Student: The site on this target, a DUF6881 domain-containing protein from Chitinophaga, includes a tryptophan, its bulky ring set on a strand. The binder is a nanobody, numbered sequentially along its chain.

Target: MEYLKISWLHRFEDQPIFLYSEIDNQRFENRKIEIYEDGSFGIANCNFHFGGTALSDLVMPEIADISGDKQFFPELITQAEFELIWNQYYYFLS

Starting nanobody: QVQLVETGGGLVQPGGSLRLSCTASGFTISNKAMTWYRQAPGKQRELVAVINNRNNSPNYTDSVRGRFTISRDNTKNMVYLQMNSLKPEDTAVYYCNVLLSASWGQGTQVTVSS

The two are predicted to dock like this:
Amino acid sequence: MEYLKISWLHRFEDQPIFLYSEIDNQRFENRKIEIYEDGSFGIANCNFHFGGTALSDLVMPEIADISGDKQFFPELITQAEFELIWNQYYYFLS
Amino acid sequence: QVQLVETGGGLVQPGGSLRLSCTASGFTISNKAMTWYRQAPGKQRELVAVINNRNNSPNYTDSVRGRFTISRDNTKNMVYLQMNSLKPEDTAVYYCNVLLSASWGQGTQVTVSS
Repeated sequence: MEYLKISWLHRFEDQPIFLYSEIDNQRFENRKIEIYEDGSFGIANCNFHFGGTALSDLVMPEIADISGDKQFFPELITQAEFELIWNQYYYFLS
Repeated sequence: QVQLVETGGGLVQPGGSLRLSCTASGFTISNKAMTWYRQAPGKQRELVAVINNRNNSPNYTDSVRGRFTISRDNTKNMVYLQMNSLKPEDTAVYYCNVLLSASWGQGTQVTVSS
């Protein structure tokens, strides 16, 4: 599993500013978190989705390709970092 | 099997208009943020417009705001870009895509020249 945080630098009001993904060896998303500037959010896994967020059924680009667009600032994070963010939002819904 | 096919490009004079279409197949666009990018010769591909899936709100980069309009038709699995008041600096290959997807189409050439 690979854990990715993407910071999206934009002036749009209705697009996420942070995107977190848990990505398998074939680069498909297993879990996803999207965070918006107003504090709203979305999360998804294979059985569940909330907030307009859904898992992509498309291959996630390589980090170098994401960085090719200057609006995106991707970084690898640890599983522990991802679980902390995931559990924060997941427990809010339970 | 995932495919994006862009059409509607061509040669136009400055001040002209074009309407680009994007047909998606192998997946459904309704729950995805859809984008248009462009790539001029010798330049990196750049975001032009995005339409989200939460409320279909469109957003544009400053260079095209007021001139271009992104829209979508989820029932047809299509995305559109209406381009008005075209300028020579709009000359590029235009691509549609899902936000943060590795799957790209061939694009459609737009050339603005007198």

How do they meet?

Tutor: All the structures and binding effects here are computed, and may be mistaken. The binder's CDR3 rests on the target's W8, I6 and F72, CDR2 reaches F12, D14 and Q15, and CDR1 meets A54, D57 and L58.

Student: I'll name swaps on the binder, and the residues they touch are the target's. What about S57K, written S57->K, together with N59->H? S57 hydrogen-bonds to D14, and N59 lies against F12.

Tutor: This mutant is predicted to bind more weakly. K57 forms a salt bridge with E13 and H59 bonds to D14, but the binder's N52 loses its bond to the D14 backbone, which may outweigh both.

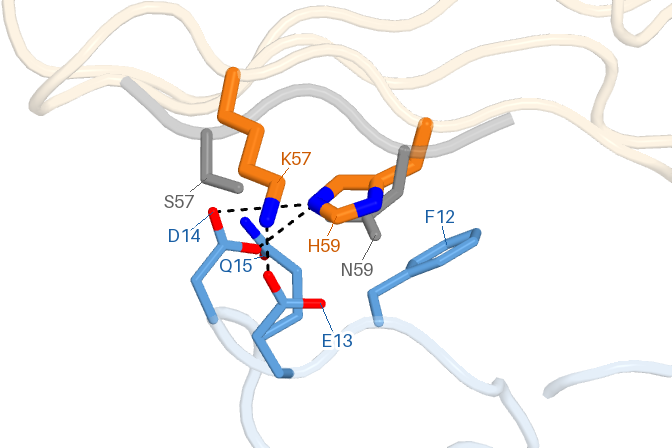
S57->K/N59->H near target F12, E13 and D14, with old side chains gray, new ones orange and target residues blue. Here and below, any dashes link polar atoms that lie close in one sampled model; the text goes by what most predictions agree on, which may be fewer bonds.

Student: N52->Y/L100->Q? N52 bonds to the D14 backbone, and L100 sits against I6 and F72.

Tutor: Predicted binding is far weaker, with no reliable pose to inspect. A polar glutamine may suit that greasy patch poorly, but either swap could be responsible.

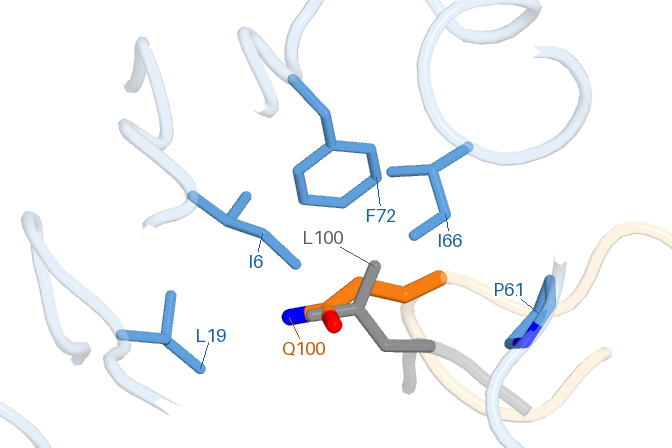
L100->Q with target I6, I66 and F72.

Student: R54->Y/A102->I? R54 touches Y36 and bonds to S40, while A102 meets P61 and pairs backbones with V59.

Tutor: It too is predicted to bind far more weakly. Its placement is too uncertain for contacts to explain why.

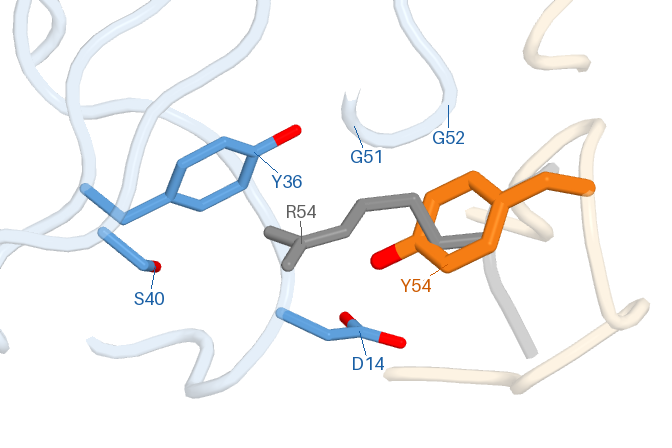
R54->Y with target D14, Y36 and S40.

Student: N59->S alone, where the asparagine rests on F12?

Tutor: The prediction is tighter binding, so this becomes the working design. Serine keeps F12 and adds a hydrogen bond to Q15, which its short hydroxyl side chain seems well placed to reach.

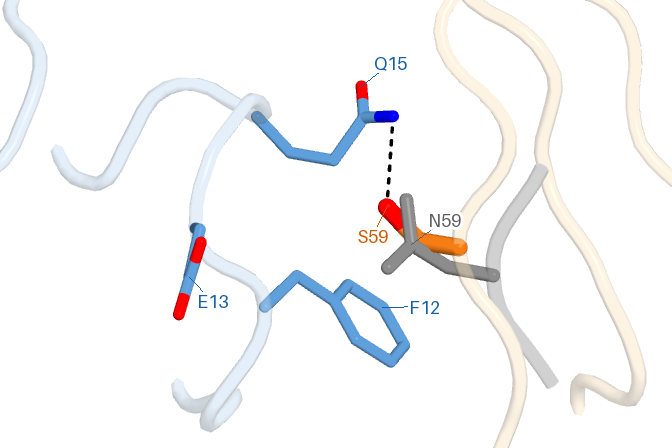
N59->S beside target F12 and Q15.

Student: K32->Q/R54->M? K32 has a salt bridge to D57 and touches L58. R54 contacts Y36, G52 and S40.

Tutor: That pair is expected to bind more weakly. Q32 bonds to S56 instead, and M54 keeps only G52. Losing the polar links to D57 and S40 could be the cost.

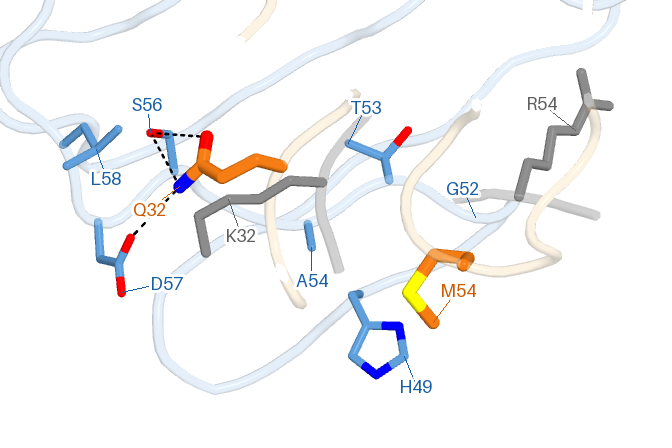
K32->Q/R54->M near target G52, S56 and D57.

Student: R54->N/S57->H, with R54 reaching Y36, G52 and S40, and S57 bonded to D14?

Tutor: Modelled binding is much weaker. N54 touches only G52, and H57 meets D14 without a hydrogen bond. Asparagine is probably too short to do arginine's job, though both swaps may contribute.

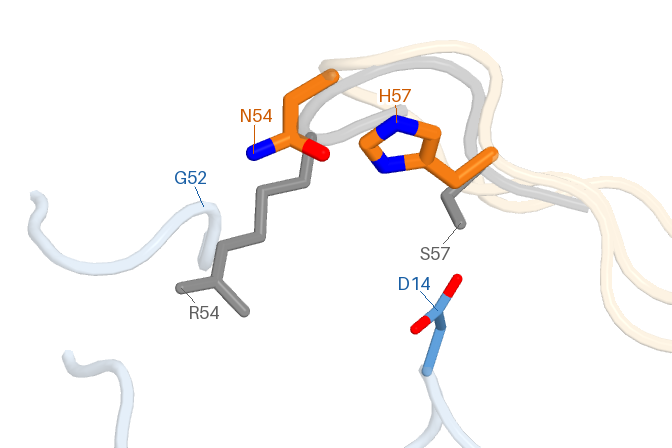
R54->N/S57->H near target D14 and G52, with the old binder overlaid on the new pose.

Student: N52->Q lengthens the amide that bonds to the D14 backbone. What happens?

Tutor: The mutant is predicted to bind far more weakly. Q52 bonds to Q15 and lets go of D14. With no other swap present, this suggests that the backbone bond needs asparagine's exact reach.

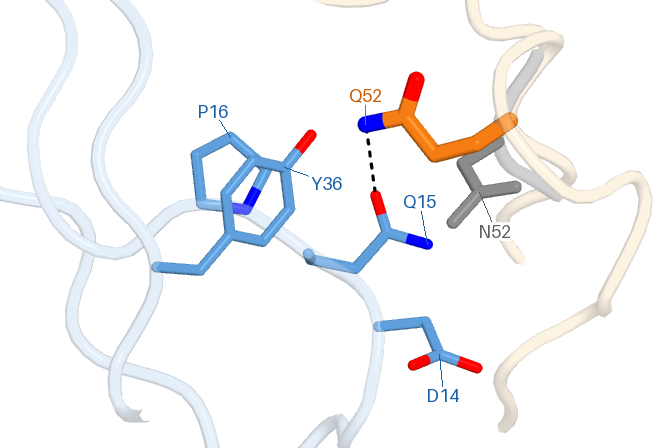
N52->Q beside target D14 and Q15.

Student: V50->L? The valine nestles against W8, F12 and Q15.

Tutor: It should bind more weakly, by the prediction. Leucine keeps W8 and Q15 but loses F12, so valine's compact shape seems to fit better between the rings.

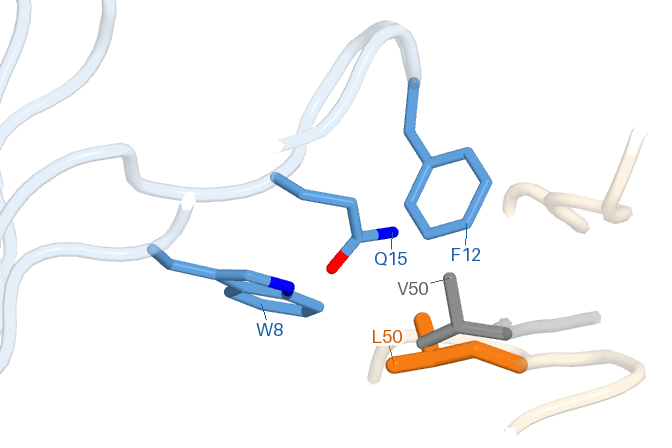
V50->L among target W8, F12 and Q15.

Student: N31->V/N55->P? N31 lies on A54, and N55 only grazes D14.

Tutor: This one is predicted to bind more tightly, and both swaps join the working design. V31 touches H49 as well as A54, while P55 still hardly meets the target. Valine may improve packing and proline may stiffen CDR2, but their shares can't be separated.

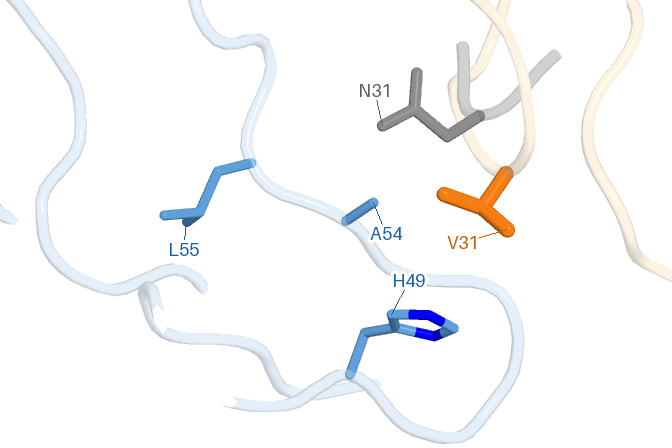
N31->V near target H49 and A54.

Student: V50->S/S101->T? V50 contacts W8, F12 and Q15, and S101 touches L58.

Tutor: Computed binding is far weaker. T101 keeps L58, and S50 bonds to D14 and Q15 but leaves W8. Those polar bonds may be poor compensation for uncovering the ring.

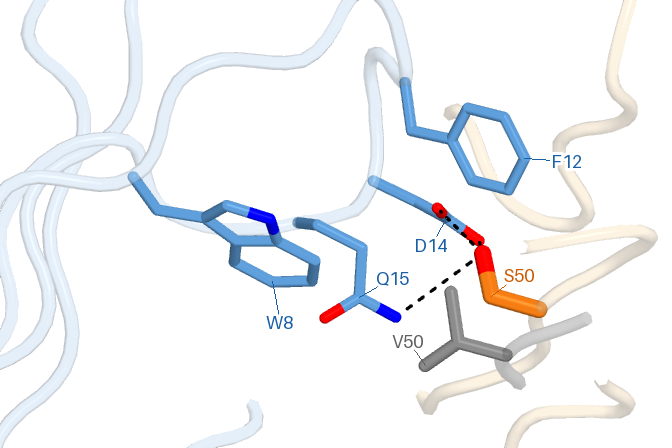
V50->S with target W8, F12, D14 and Q15.

Student: L100->Y/S103->N? L100 now lies against I6, I66 and F72, while S103 just brushes L58 and V59.

Tutor: The pair is predicted to bind more weakly. Y100 adds L19 and M60, and N103 has no lasting contact. In CDR1, the binder's V31 loses H49 and its K32 packs less against D57, possibly offsetting the gain.

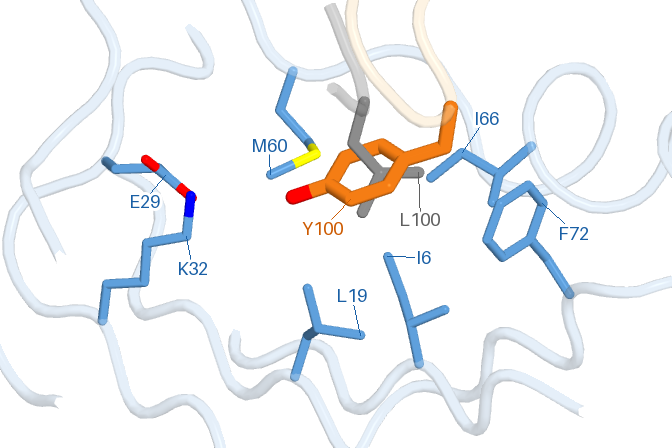
L100->Y among target I6, L19, M60, I66 and F72.

Student: And L100->Y by itself, on that same patch?

Tutor: Weaker binding is again predicted. Tyrosine adds M60, but the same CDR1 contacts go. The larger ring may shift how the nanobody sits.

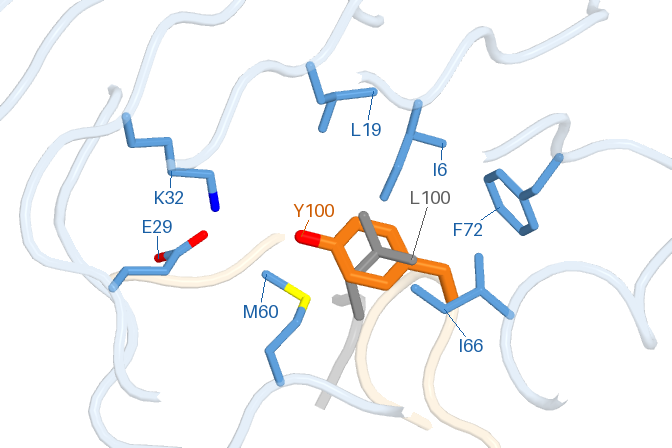
L100->Y alone, with target I6, M60, I66 and F72.

Student: R54->Y/N56->R? R54 now has a salt bridge to D14, touches Y36, and bonds to S40 and the G51 backbone. N56 meets E13 and D14.

Tutor: It is predicted to bind much more weakly. Y54 merely skims G52, while R56 takes over the old arginine's partners. The binder's N52 loses its D14 backbone bond, so supplying arginine from here may distort the loop.

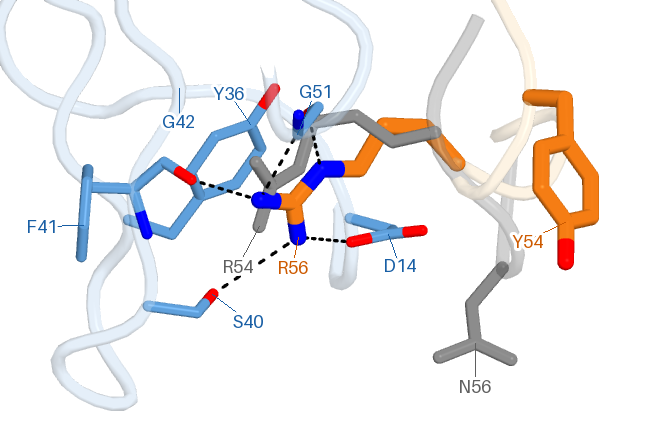
R54->Y/N56->R near target D14, Y36 and S40, with the old binder overlaid on the new pose.

Student: S57->H/S103->L? S57 now bonds to Q15, and S103 lightly touches L58 and V59.

Tutor: Expected binding is far weaker. L103 settles against L58, but H57 makes only faint contact with D14 and Q15. The lost hydrogen bond may be part of the reason.

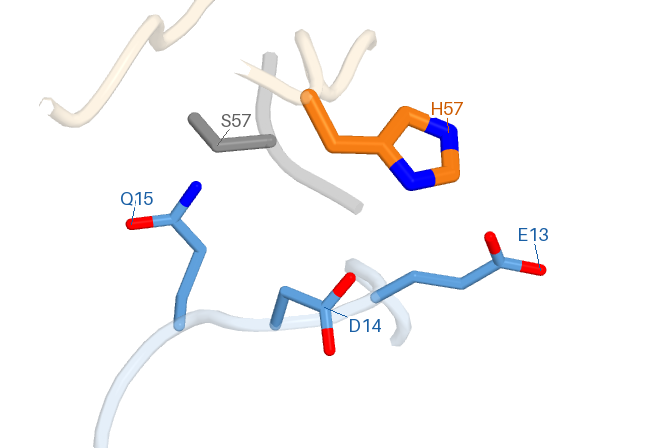
S57->H beside target D14 and Q15.

Student: N56->K? N56 rests on E13 and D14, bonding to D14 through its own backbone.

Tutor: Predicted binding is about the same, and the working design keeps N56. Lysine makes the same contacts without a salt bridge, perhaps because the backbone does the useful work here.

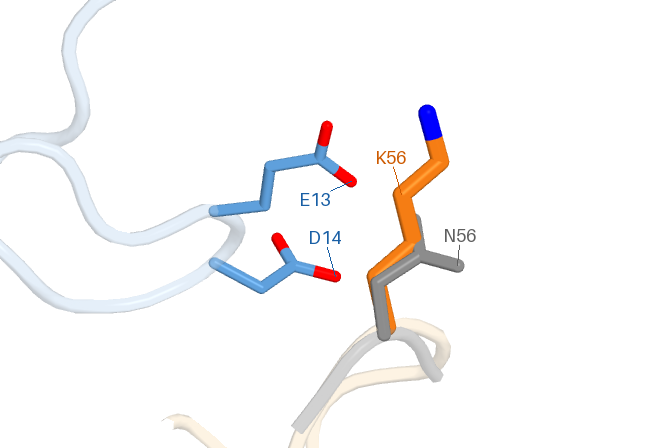
N56->K beside target E13 and D14.

Student: F27->G/N52->Y? F27 leans on L58, and N52 bonds to Q15 and the D14 backbone.

Tutor: This mutant is predicted to bind far more weakly. Glycine gives up L58. Y52 reaches W8, Q15, P16 and E34 but loses the D14 bond, as glutamine does. Either loss could matter.

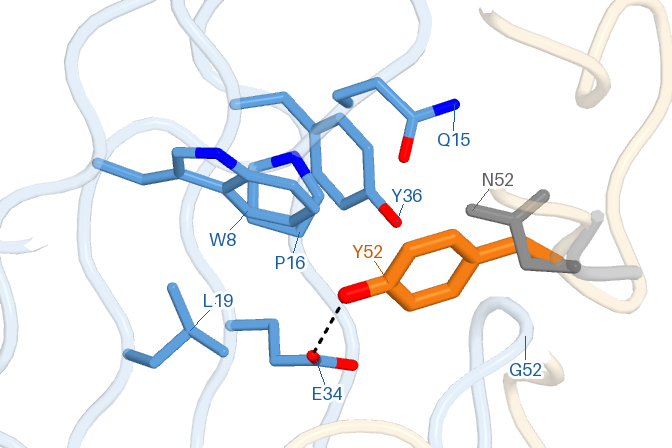
N52->Y among target W8, Q15, P16 and E34.

Student: L99->I/L100->I? L99 sits on W8, and L100 on I6, I66 and F72.

Tutor: The model gives far weaker binding. Both isoleucines keep those partners and I100 adds P61, so their contacts don't explain it. Branching close to the backbone might strain CDR3.

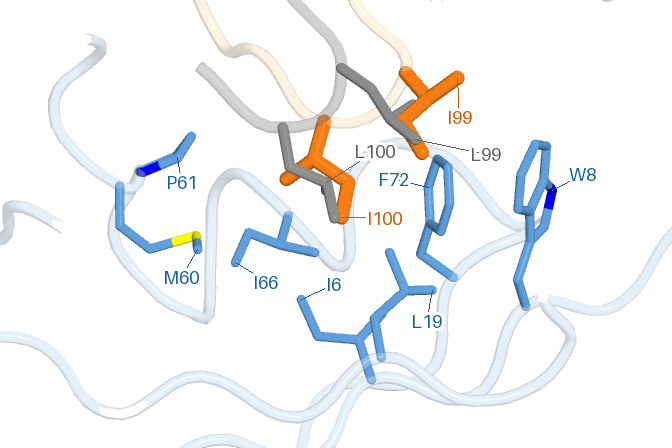
L99->I/L100->I with target W8, I6, P61 and F72.

Student: K32->H/L100->Y? K32 touches S56 and has its salt bridge to D57, and L100 covers I6, I66 and F72.

Tutor: Together they are predicted to bind more tightly, and both enter the working design. H32 bonds to D57 and touches S56 and L58, the binder's T28 also bonds to D57, and Y100 adds M60. Since tyrosine alone is predicted to weaken binding, histidine makes the difference in this setting, perhaps by seating CDR1 better. Its effect without tyrosine is unknown.

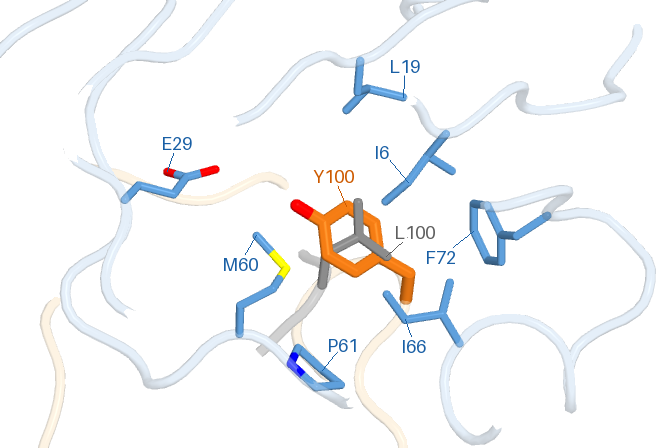
L100->Y, from the K32->H/L100->Y mutant, with target I6, M60, I66 and F72.

Student: V31->L/V50->Y? V31 touches A54, and V50 meets W8, F12 and Q15.

Tutor: Binding is predicted to be much weaker. L31 moves to D57, and Y50 gains bonds to the D14 and Q15 backbone but loses W8. The binder's Y37 also loses D69, so the added bulk may displace the framework.

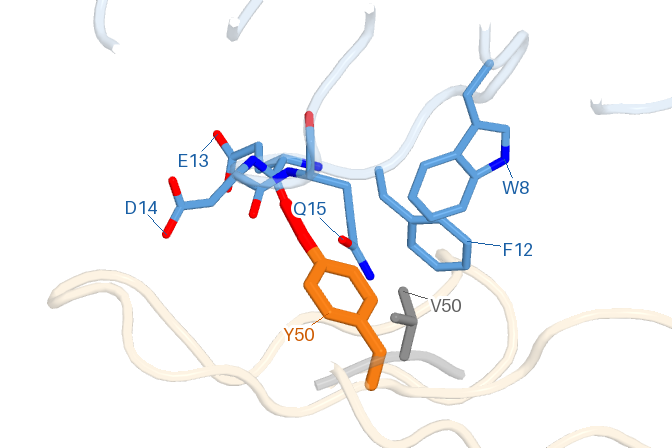
V50->Y among target W8, F12, D14 and Q15.

Student: Which design is best overall?

Tutor: The one carrying N31->V/K32->H/N55->P/N59->S/L100->Y. It is predicted to bind far more tightly than the start, with a confidently modelled interface.

Final nanobody: QVQLVETGGGLVQPGGSLRLSCTASGFTISVHAMTWYRQAPGKQRELVAVINNRPNSPSYTDSVRGRFTISRDNTKNMVYLQMNSLKPEDTAVYYCNVLYSASWGQGTQVTVSS

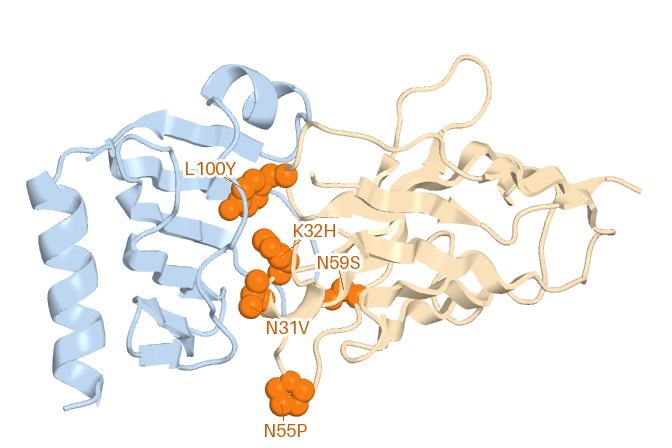
The final complex, target pale blue and binder pale orange, with side chains that differ from the start as orange spheres.

Student: So what does this target want?

Tutor: The predictions favor nonpolar side chains of the right shape over its aromatic residues: the binder's V50 against W8 and F12, and its L99 against W8 and F72. For the patch of I6, M60, I66 and F72, they favor Y100 only when the binder also has H32, which bonds to the target's D57. Nearby, the binder's V31 covers A54 and its F27 covers L58.

On the polar side, they favor the binder's N52 for the D14 backbone, its small S57 and S59 for Q15, and its long R54 for D14, Y36 and S40. The evidence for S57 and R54 comes only from paired swaps.

They argue against lengthening binder position 52, making 50 bigger or polar, moving the arginine from 54 to 56, or putting isoleucine at both 99 and 100. New contacts often fail to make up for the ones they displace.